The target is an OB-fold nucleic acid binding domain-containing protein from Pseudomonadota.

Target sequence: MKKKIFTGLVLLSLFSMPGFAHHSGAMFDYSQLIEVTGVVKQFQYTNPHSWLIVDVTNEDGSVTTWGFEAEGPSSLMRAGIRRGDLPPGTPITIRGNPISDGRPAAAWFDAVINGETMNPGNGFAINPADE

Starting binder sequence: ESPAVEWFKDRGMSKEEVGEYLREYAEVLLENDSTTRQDIQEFAEFVQEMRKYFGISDEAKEEIARELKELVEKHLEQ

The two are predicted to dock like this:
């Protein structure tokens, strides 16, 4: 049985990324992928990170406002997502890696809008089932 | 092939629509004072990929080239 303690996948190319960068991953729990259904409140199309703000109506009628973080506008444009694609009022089912401390925030993985999947891409969030 | 190529194919985007998308992307970069050299390089690569799969009109090609030159000049002066 072959154990790969040092594999080609851990080559210096991973460490040649800009320094030992502090990704938002230290704040998000990448072992989980949560899903909420709600209505877009605001799409903040900004640098260095964009935010998709979603109002979720709870069973008791109260509203929890979620923030889903994405990369900046250039990454979103490469993924096919324009500034105007998510106007307030848009119904949305959205998935992401939740923030570790339980606040209603996550790294945006994908969303379904009108039966179509929208994915901001570039590995910012992950599906832990893919490991 | 990038996820955007598949997304644009699924929507049946014409080369004119792709050209307009590329101009919108360039405007996003030009409006942002924090645009980096990496952002500009990624835009140029994206343009090449979109031209490969969809083409773009001569008018869009010229405008995108002008915008890319402006991006490079703006960031060399910083």
């Amino acid at each position: 049985m072959k154990k790969k303690i040092f594999t080609g996948l851990v080559l210096l190319s991973l460490f040649s990324m800009p320094g030992f960068a502090h990704h938002s991953g230290a704040m998000f729990d990448y072992s989980q992928l949560i899903e909420v259904t709600g209505v877009v409140k605001q799409f903040q199309y900004t640098n260095p990170h964009s935010w998709l703000i979603v109002d979720v109506t709870n069973e008791d009628g109260s509203v929890t406002t979620w923030g889903f973080e994405a990369e900046g506008p250039s990454s979103l444009m490469r993924a096919g997502i324009r500034r105007g694609d998510l106007p307030p009022g848009t119904p949305i089912t959205i998935r992401g890696n939740p923030i570790s401390d339980g606040r209603p925030a996550a790294a945006w993985f994908d969303a379904v809008i009108n039966g179509e999947t929208m994915n901001p891409g570039n590995g910012f969030a992950i599906n832990p089932a893919d490991e | 092939e990038s996820p955007a190529v598949e997304w644009f194919k699924d929507r049946g985007m014409s080369k004119e629509e792709v050209g307009e998308y590329l101009r919108e992307y360039a405007e996003v970069l030009l409006e942002n004072d924090s645009t980096t050299r990496q952002d500009i390089q990624e835009f140029a690569e994206f343009v090449q990929e979109m031209r490969k799969y969809f083409g773009i009109s001569d008018e869009a090609k010229e405008e995108i080239a002008r915008e890319l030159k402006e991006l490079v000049e703006k960031h060399l002066e910083q």

All structures here are models, and every effect on binding is predicted from them, not measured.

## Position 21

With aspartate in place of the binder's Tyr21, predicted affinity is far lower. In helix 2 of the parent, the starting design, this tyrosine hydrogen-bonds to the target's backbone at Met77 and Ile81 and rests against Met77, Gly80 and Arg82. The candidate cannot be placed reliably, probably because aspartate lacks both the reach and the broad ring.

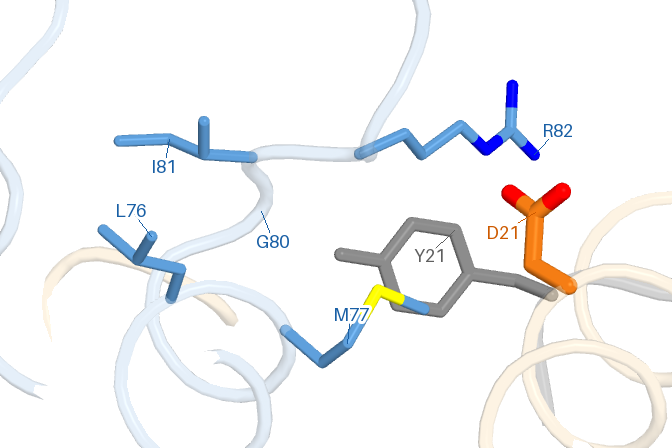
Aspartate (orange) replaces Tyr21 (gray), overlaid on the parent's pose near target residues Leu76, Met77, Gly80, Ile81 and Arg82 (blue). Only one of the repeated predictions is pictured each time, with dashes for its possible hydrogen bonds; the text follows the consensus of the predictions, so the two can differ.

## Positions 29, 32 and 39

Histidine in place of Leu29, with serines in place of Asn32 and Asp39, underperforms in silico. In the parent, Leu29 grazes the target's Ser74, Asn32 in the following loop hydrogen-bonds to its Asn47, and Asp39 in helix 3 bonds to Ser74. The shorter serines may miss these partners, but the new pose is uncertain and no swap is isolated.

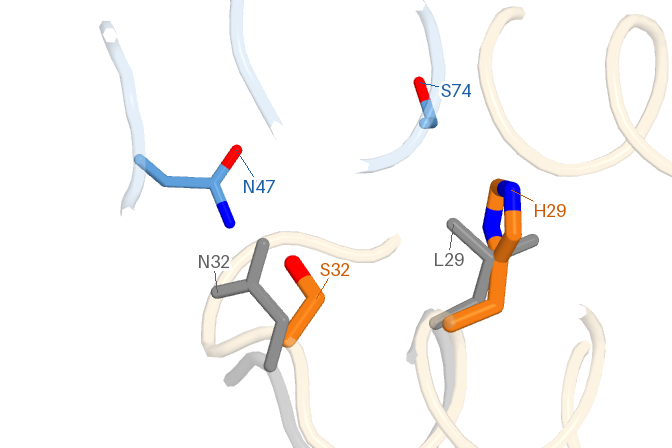
His29 and Ser32 overlaid on the parent's pose, near the target's Asn47 and Ser74.

## Positions 4, 32 and 42

Computed binding goes up with glycine in place of Ala4, aspartate in place of Asn32 and glutamine in place of Glu42. Position 4 in helix 1 loses contact with the target's Ala79, position 32 switches its hydrogen bond from Asn47 to Ser74, and position 42 gives up a salt bridge to Arg78. The binder shifts, bringing its Pro3 against the target's Arg78 and Gly80. The new fit may outweigh the losses, though the swaps share the credit. This candidate becomes the parent.

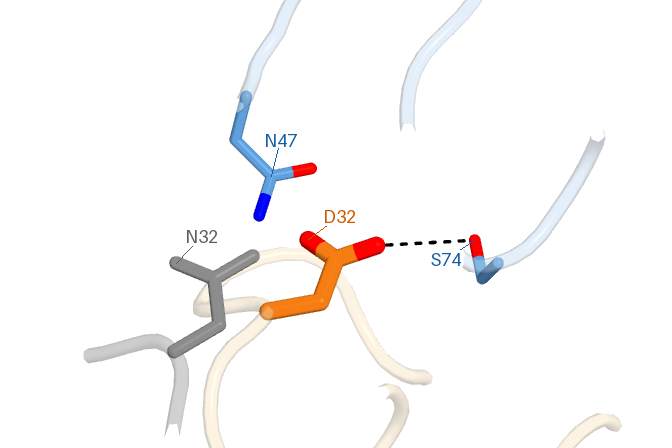
Aspartate replacing Asn32, with the target's Asn47 and Ser74.

## Position 3

Arginine in place of Pro3 ranks about level with the parent. Proline, early in helix 1, lies against the target's Arg78, Ala79 and Gly80. Arginine keeps the Ala79 contact and hydrogen-bonds to the backbone at Arg78, Ala79 and Asn119. The new bonds may only offset the lost packing, and the parent stays.

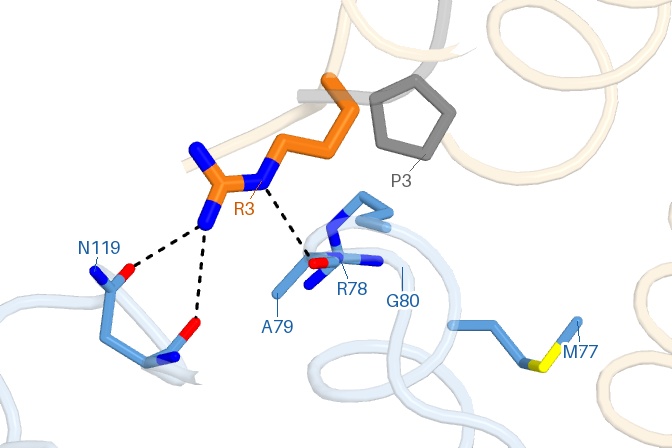
Arginine replacing Pro3, with the target's Met77, Arg78, Ala79, Gly80 and Asn119.

## Position 24

Valine in place of Glu24 ranks far lower. From helix 2, the glutamate leans on the target's Met77 and forms a salt bridge with its Arg82. No dependable pose emerges for the candidate. Valine is short, uncharged and less suited to a helix, any of which could matter.

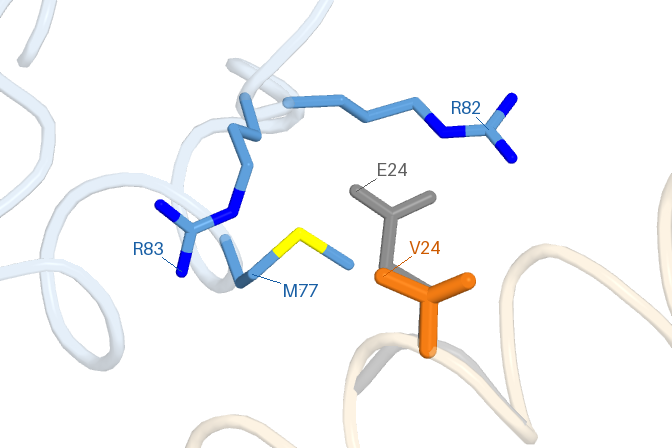
Valine replacing Glu24, overlaid on the parent's pose near the target's Met77, Arg82 and Arg83.

## Positions 2 and 13

This candidate has threonine in place of Ser2 and glutamate in place of Met13, and its predicted affinity is much lower. Both original residues sit in loops and only brush the target, at Arg78 and Arg82 respectively. The model finds no convincing placement, and such faint contacts do not explain the loss.

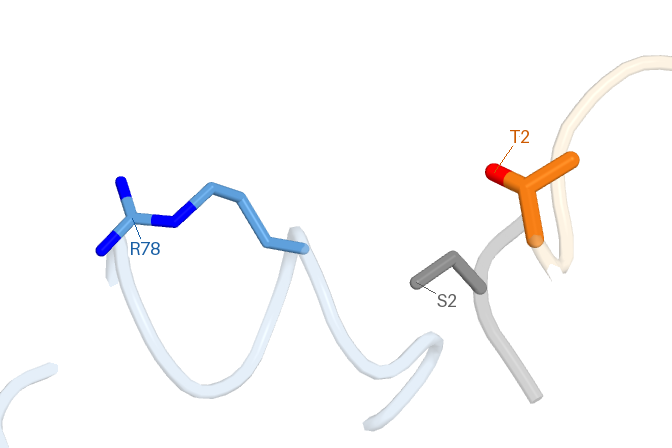
Threonine replacing Ser2, overlaid on the parent's pose beside the target's Arg78.

## Position 10

Arginine in place of Asp10 outperforms the parent in silico. The aspartate in helix 1 has no lasting target contact, and arginine merely skims the target's Thr117. Yet the pose shifts: the binder's Gly4 makes a backbone hydrogen bond with Arg78, Trp7 meets Glu116 and Phe8 returns to Gly80, while Pro3 and Asp32 lose contacts. Reversing the charge may help helix 1 approach the acidic Glu116. Arg10 is carried forward.

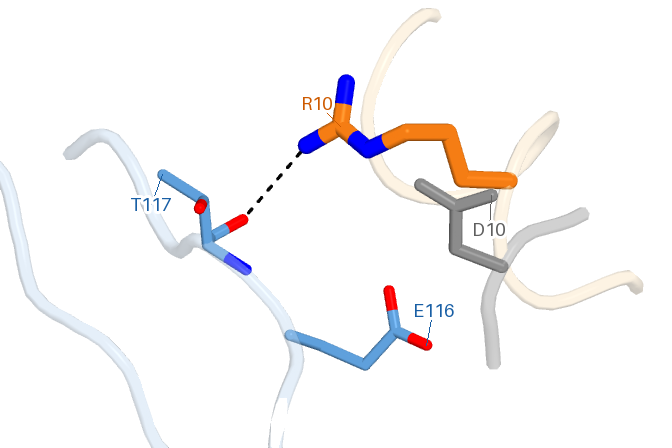
Arginine replacing Asp10 near the target's Glu116 and Thr117, with the old binder overlaid on the new pose.

## Positions 4 and 21

With tyrosine in place of Gly4 and leucine in place of Tyr21, computed binding goes down sharply. The pose is unresolved. Leucine has no hydroxyl to continue Tyr21's bonds to the target's backbone at Met77, Gly80 and Ile81, and a ring at position 4 may crowd the close approach to Arg78. Either could be responsible.

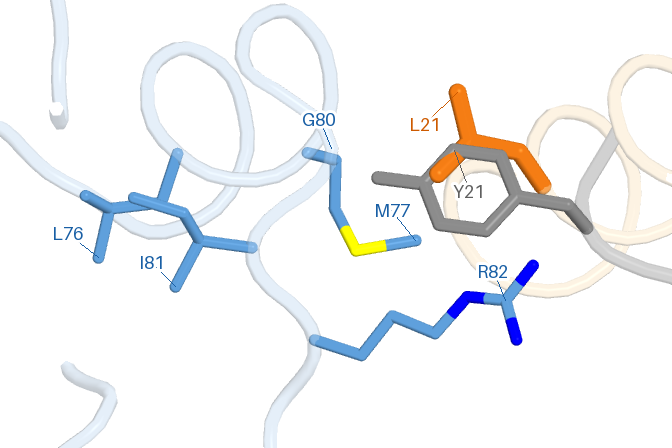
Leucine replacing Tyr21, with the target's Leu76, Met77, Gly80, Ile81 and Arg82.

## Positions 4, 20 and 28

Threonines in place of Gly4 and Val28, with methionine in place of Glu20, underperform by a wide margin in silico. Thr4 still bonds to the target's Arg78 backbone and takes over from Pro3 against Ala79. In helix 2, Met20 loses a faint contact with the target's Arg82, and the more polar Thr28 keeps Met77 but leaves Pro73. The binder's Arg11 also ends up near Arg82, so repulsion may add to the lost packing.

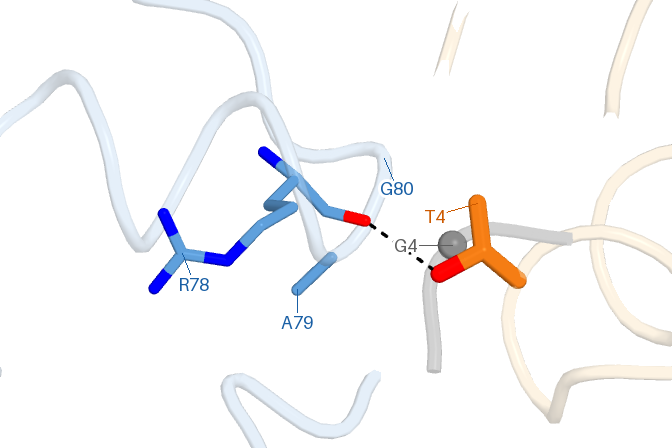
Threonine replacing Gly4, with the target's Arg78, Ala79 and Gly80.

## Positions 7, 8 and 25

Predicted affinity is far lower with asparagine in place of Trp7, leucine in place of Phe8 and tryptophan in place of Tyr25. Asn7 trades packing on the target's Glu116 and Thr117 for a backbone bond at Ala79, while Leu8 still touches Gly80. Trp25 keeps Met77 and Arg78 and adds a bond to Ser74, but the neighbouring Val28 loses Met77. Smaller side chains in helix 1 and a bulkier one in helix 2 may together spoil the fit.

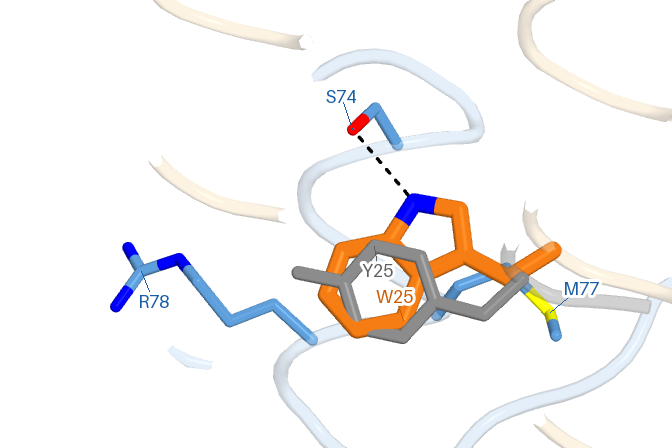
Tryptophan replacing Tyr25, with the target's Ser74, Met77 and Arg78.

## Positions 10, 28 and 46

Glutamine in place of Arg10, glutamate in place of Val28 and isoleucine in place of Phe46 rank far lower together. The candidate has no trustworthy pose. It removes a positive charge from helix 1, puts an acid where valine meets the target's nonpolar Pro73 and Met77, and takes away a ring lying on Arg78. Each is a plausible cost.

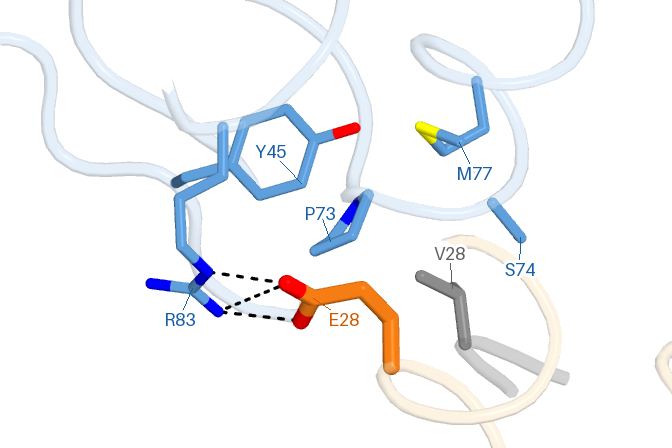
Glutamate replacing Val28, with the target's Tyr45, Pro73, Ser74, Met77 and Arg83.

## Position 46

Computed binding goes down steeply with asparagine in place of Phe46. The helix 3 ring lies against the target's Arg78, whereas asparagine makes no stable contact. The binder shifts, and despite a new salt bridge from its Glu31 to Arg83, Pro3, Gly4 and Trp7 all lose contacts. A ring against the arginine seems to steady the whole pose.

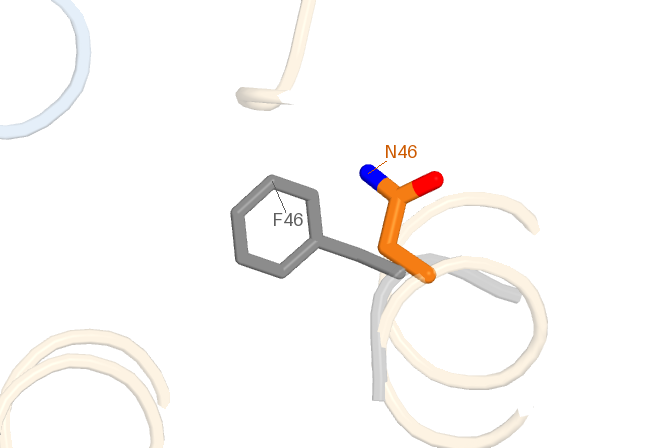
Asparagine replacing Phe46, with the old binder overlaid on the new pose and no target residue near enough to draw.

## Positions 3 and 7

With arginines in place of Pro3 and Trp7, predicted affinity is higher. Arg3 keeps the target's Ala79 and extends to Asn119 and Gly121. Where tryptophan rested on Glu116 and Thr117, Arg7 forms a salt bridge with Glu116, bonds to the Gly80 backbone and lies against Met118. Long, basic side chains appear to suit this surface. Arg3 alone was neutral in an earlier parent, which hints at Arg7 without isolating it. Both swaps enter the parent.

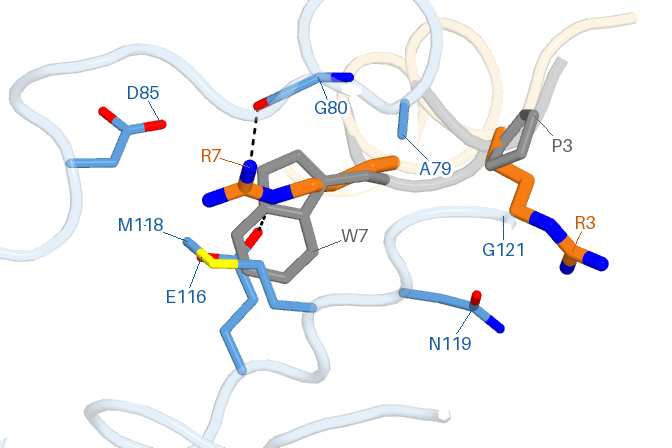
Arginines replacing Pro3 and Trp7, with the target's Ala79, Gly80, Asp85, Glu116, Met118, Asn119 and Gly121.

## Positions 20 and 39

Aspartate in place of Glu20, with lysine in place of Asp39, greatly underperforms in silico. Asp20 gains a salt bridge to the target's Arg82, and Lys39 drops a light contact with Ser74. Elsewhere, the binder's Asp32 and Gln42 lose hydrogen bonds to Asn47 and Arg78, and Arg3 leaves Ala79. These losses may outweigh the gains.

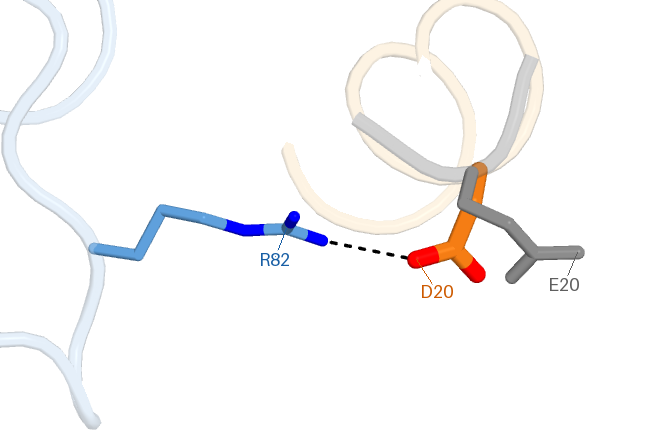
Aspartate replacing Glu20, beside the target's Arg82.

## Position 11

Lysine in place of Arg11 leaves computed binding essentially unchanged. In helix 1, arginine hardly reaches the target's Glu116, while lysine lies against it in a salt bridge. That may add little because the binder's Arg7 already pairs with this glutamate. The parent keeps Arg11.

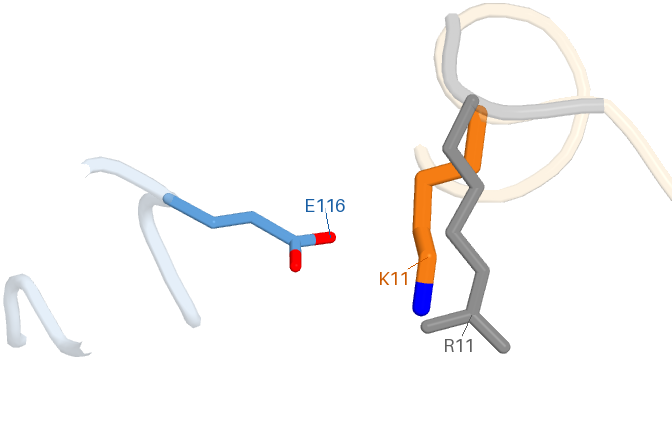
Lysine replacing Arg11, beside the target's Glu116.

## Positions 2 and 30

Threonine in place of Ser2, with aspartate in place of Leu30, ranks about the same as the parent and is not adopted. Thr2 stays against the target's Arg78 but loses serine's backbone bond, while the binder's Tyr25 gains a bond to that arginine. Position 30 in helix 2 has no regular target contact either way. Threonine's tolerance here casts suspicion on Glu13 in the earlier pairing, although the parent differed.

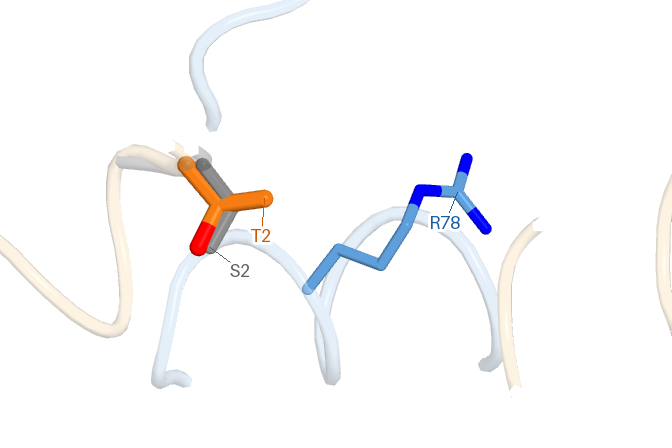
Threonine replacing Ser2, beside the target's Arg78.

## The resulting design

The best design carries Arg3, Gly4, Arg7, Arg10, Asp32 and Gln42. It ranks far higher than the start, and its interface is predicted with confidence.

Final binder sequence: ESRGVERFKRRGMSKEEVGEYLREYAEVLLEDDSTTRQDIQQFAEFVQEMRKYFGISDEAKEEIARELKELVEKHLEQ

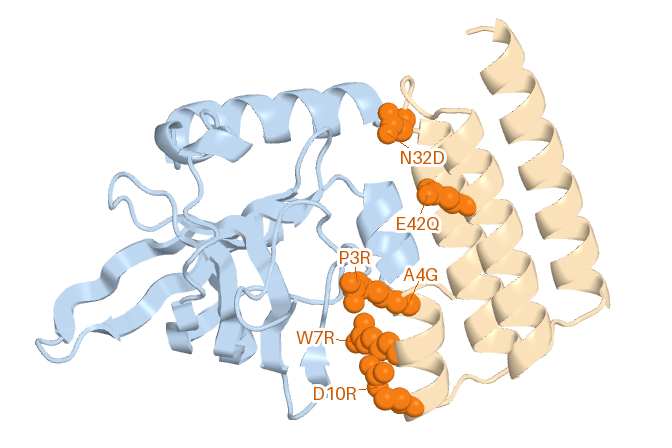
The final complex, with the target pale blue, the binder pale orange and the side chains changed from the start as orange spheres.

The predictions favor a binder that surrounds the target's stretch from Met77 to Arg82. Single swaps best support keeping Tyr21 to bond with its backbone, the acidic Glu24 to pair with Arg82, and the aromatic Phe46 against Arg78. Evidence from combined swaps also favors a nonpolar Val28 against Pro73 and Met77, Tyr25 against Met77 and Arg78, and Phe8 against Gly80.

In helix 1, the models prefer glycine at position 4, close to the target's Arg78 backbone, and arginines at 3, 7 and 10, facing the region from Glu116 to Gly121. The binder's Asp32 and Gln42 supply hydrogen bonds to Asn47 and Arg78.

The predictions argue against shrinking the rings at 21 and 46, putting valine at 24 and, less certainly, making 28 polar or 4 bulky. They also warn against judging a swap by a new salt bridge alone, since several candidates gain one without ranking higher.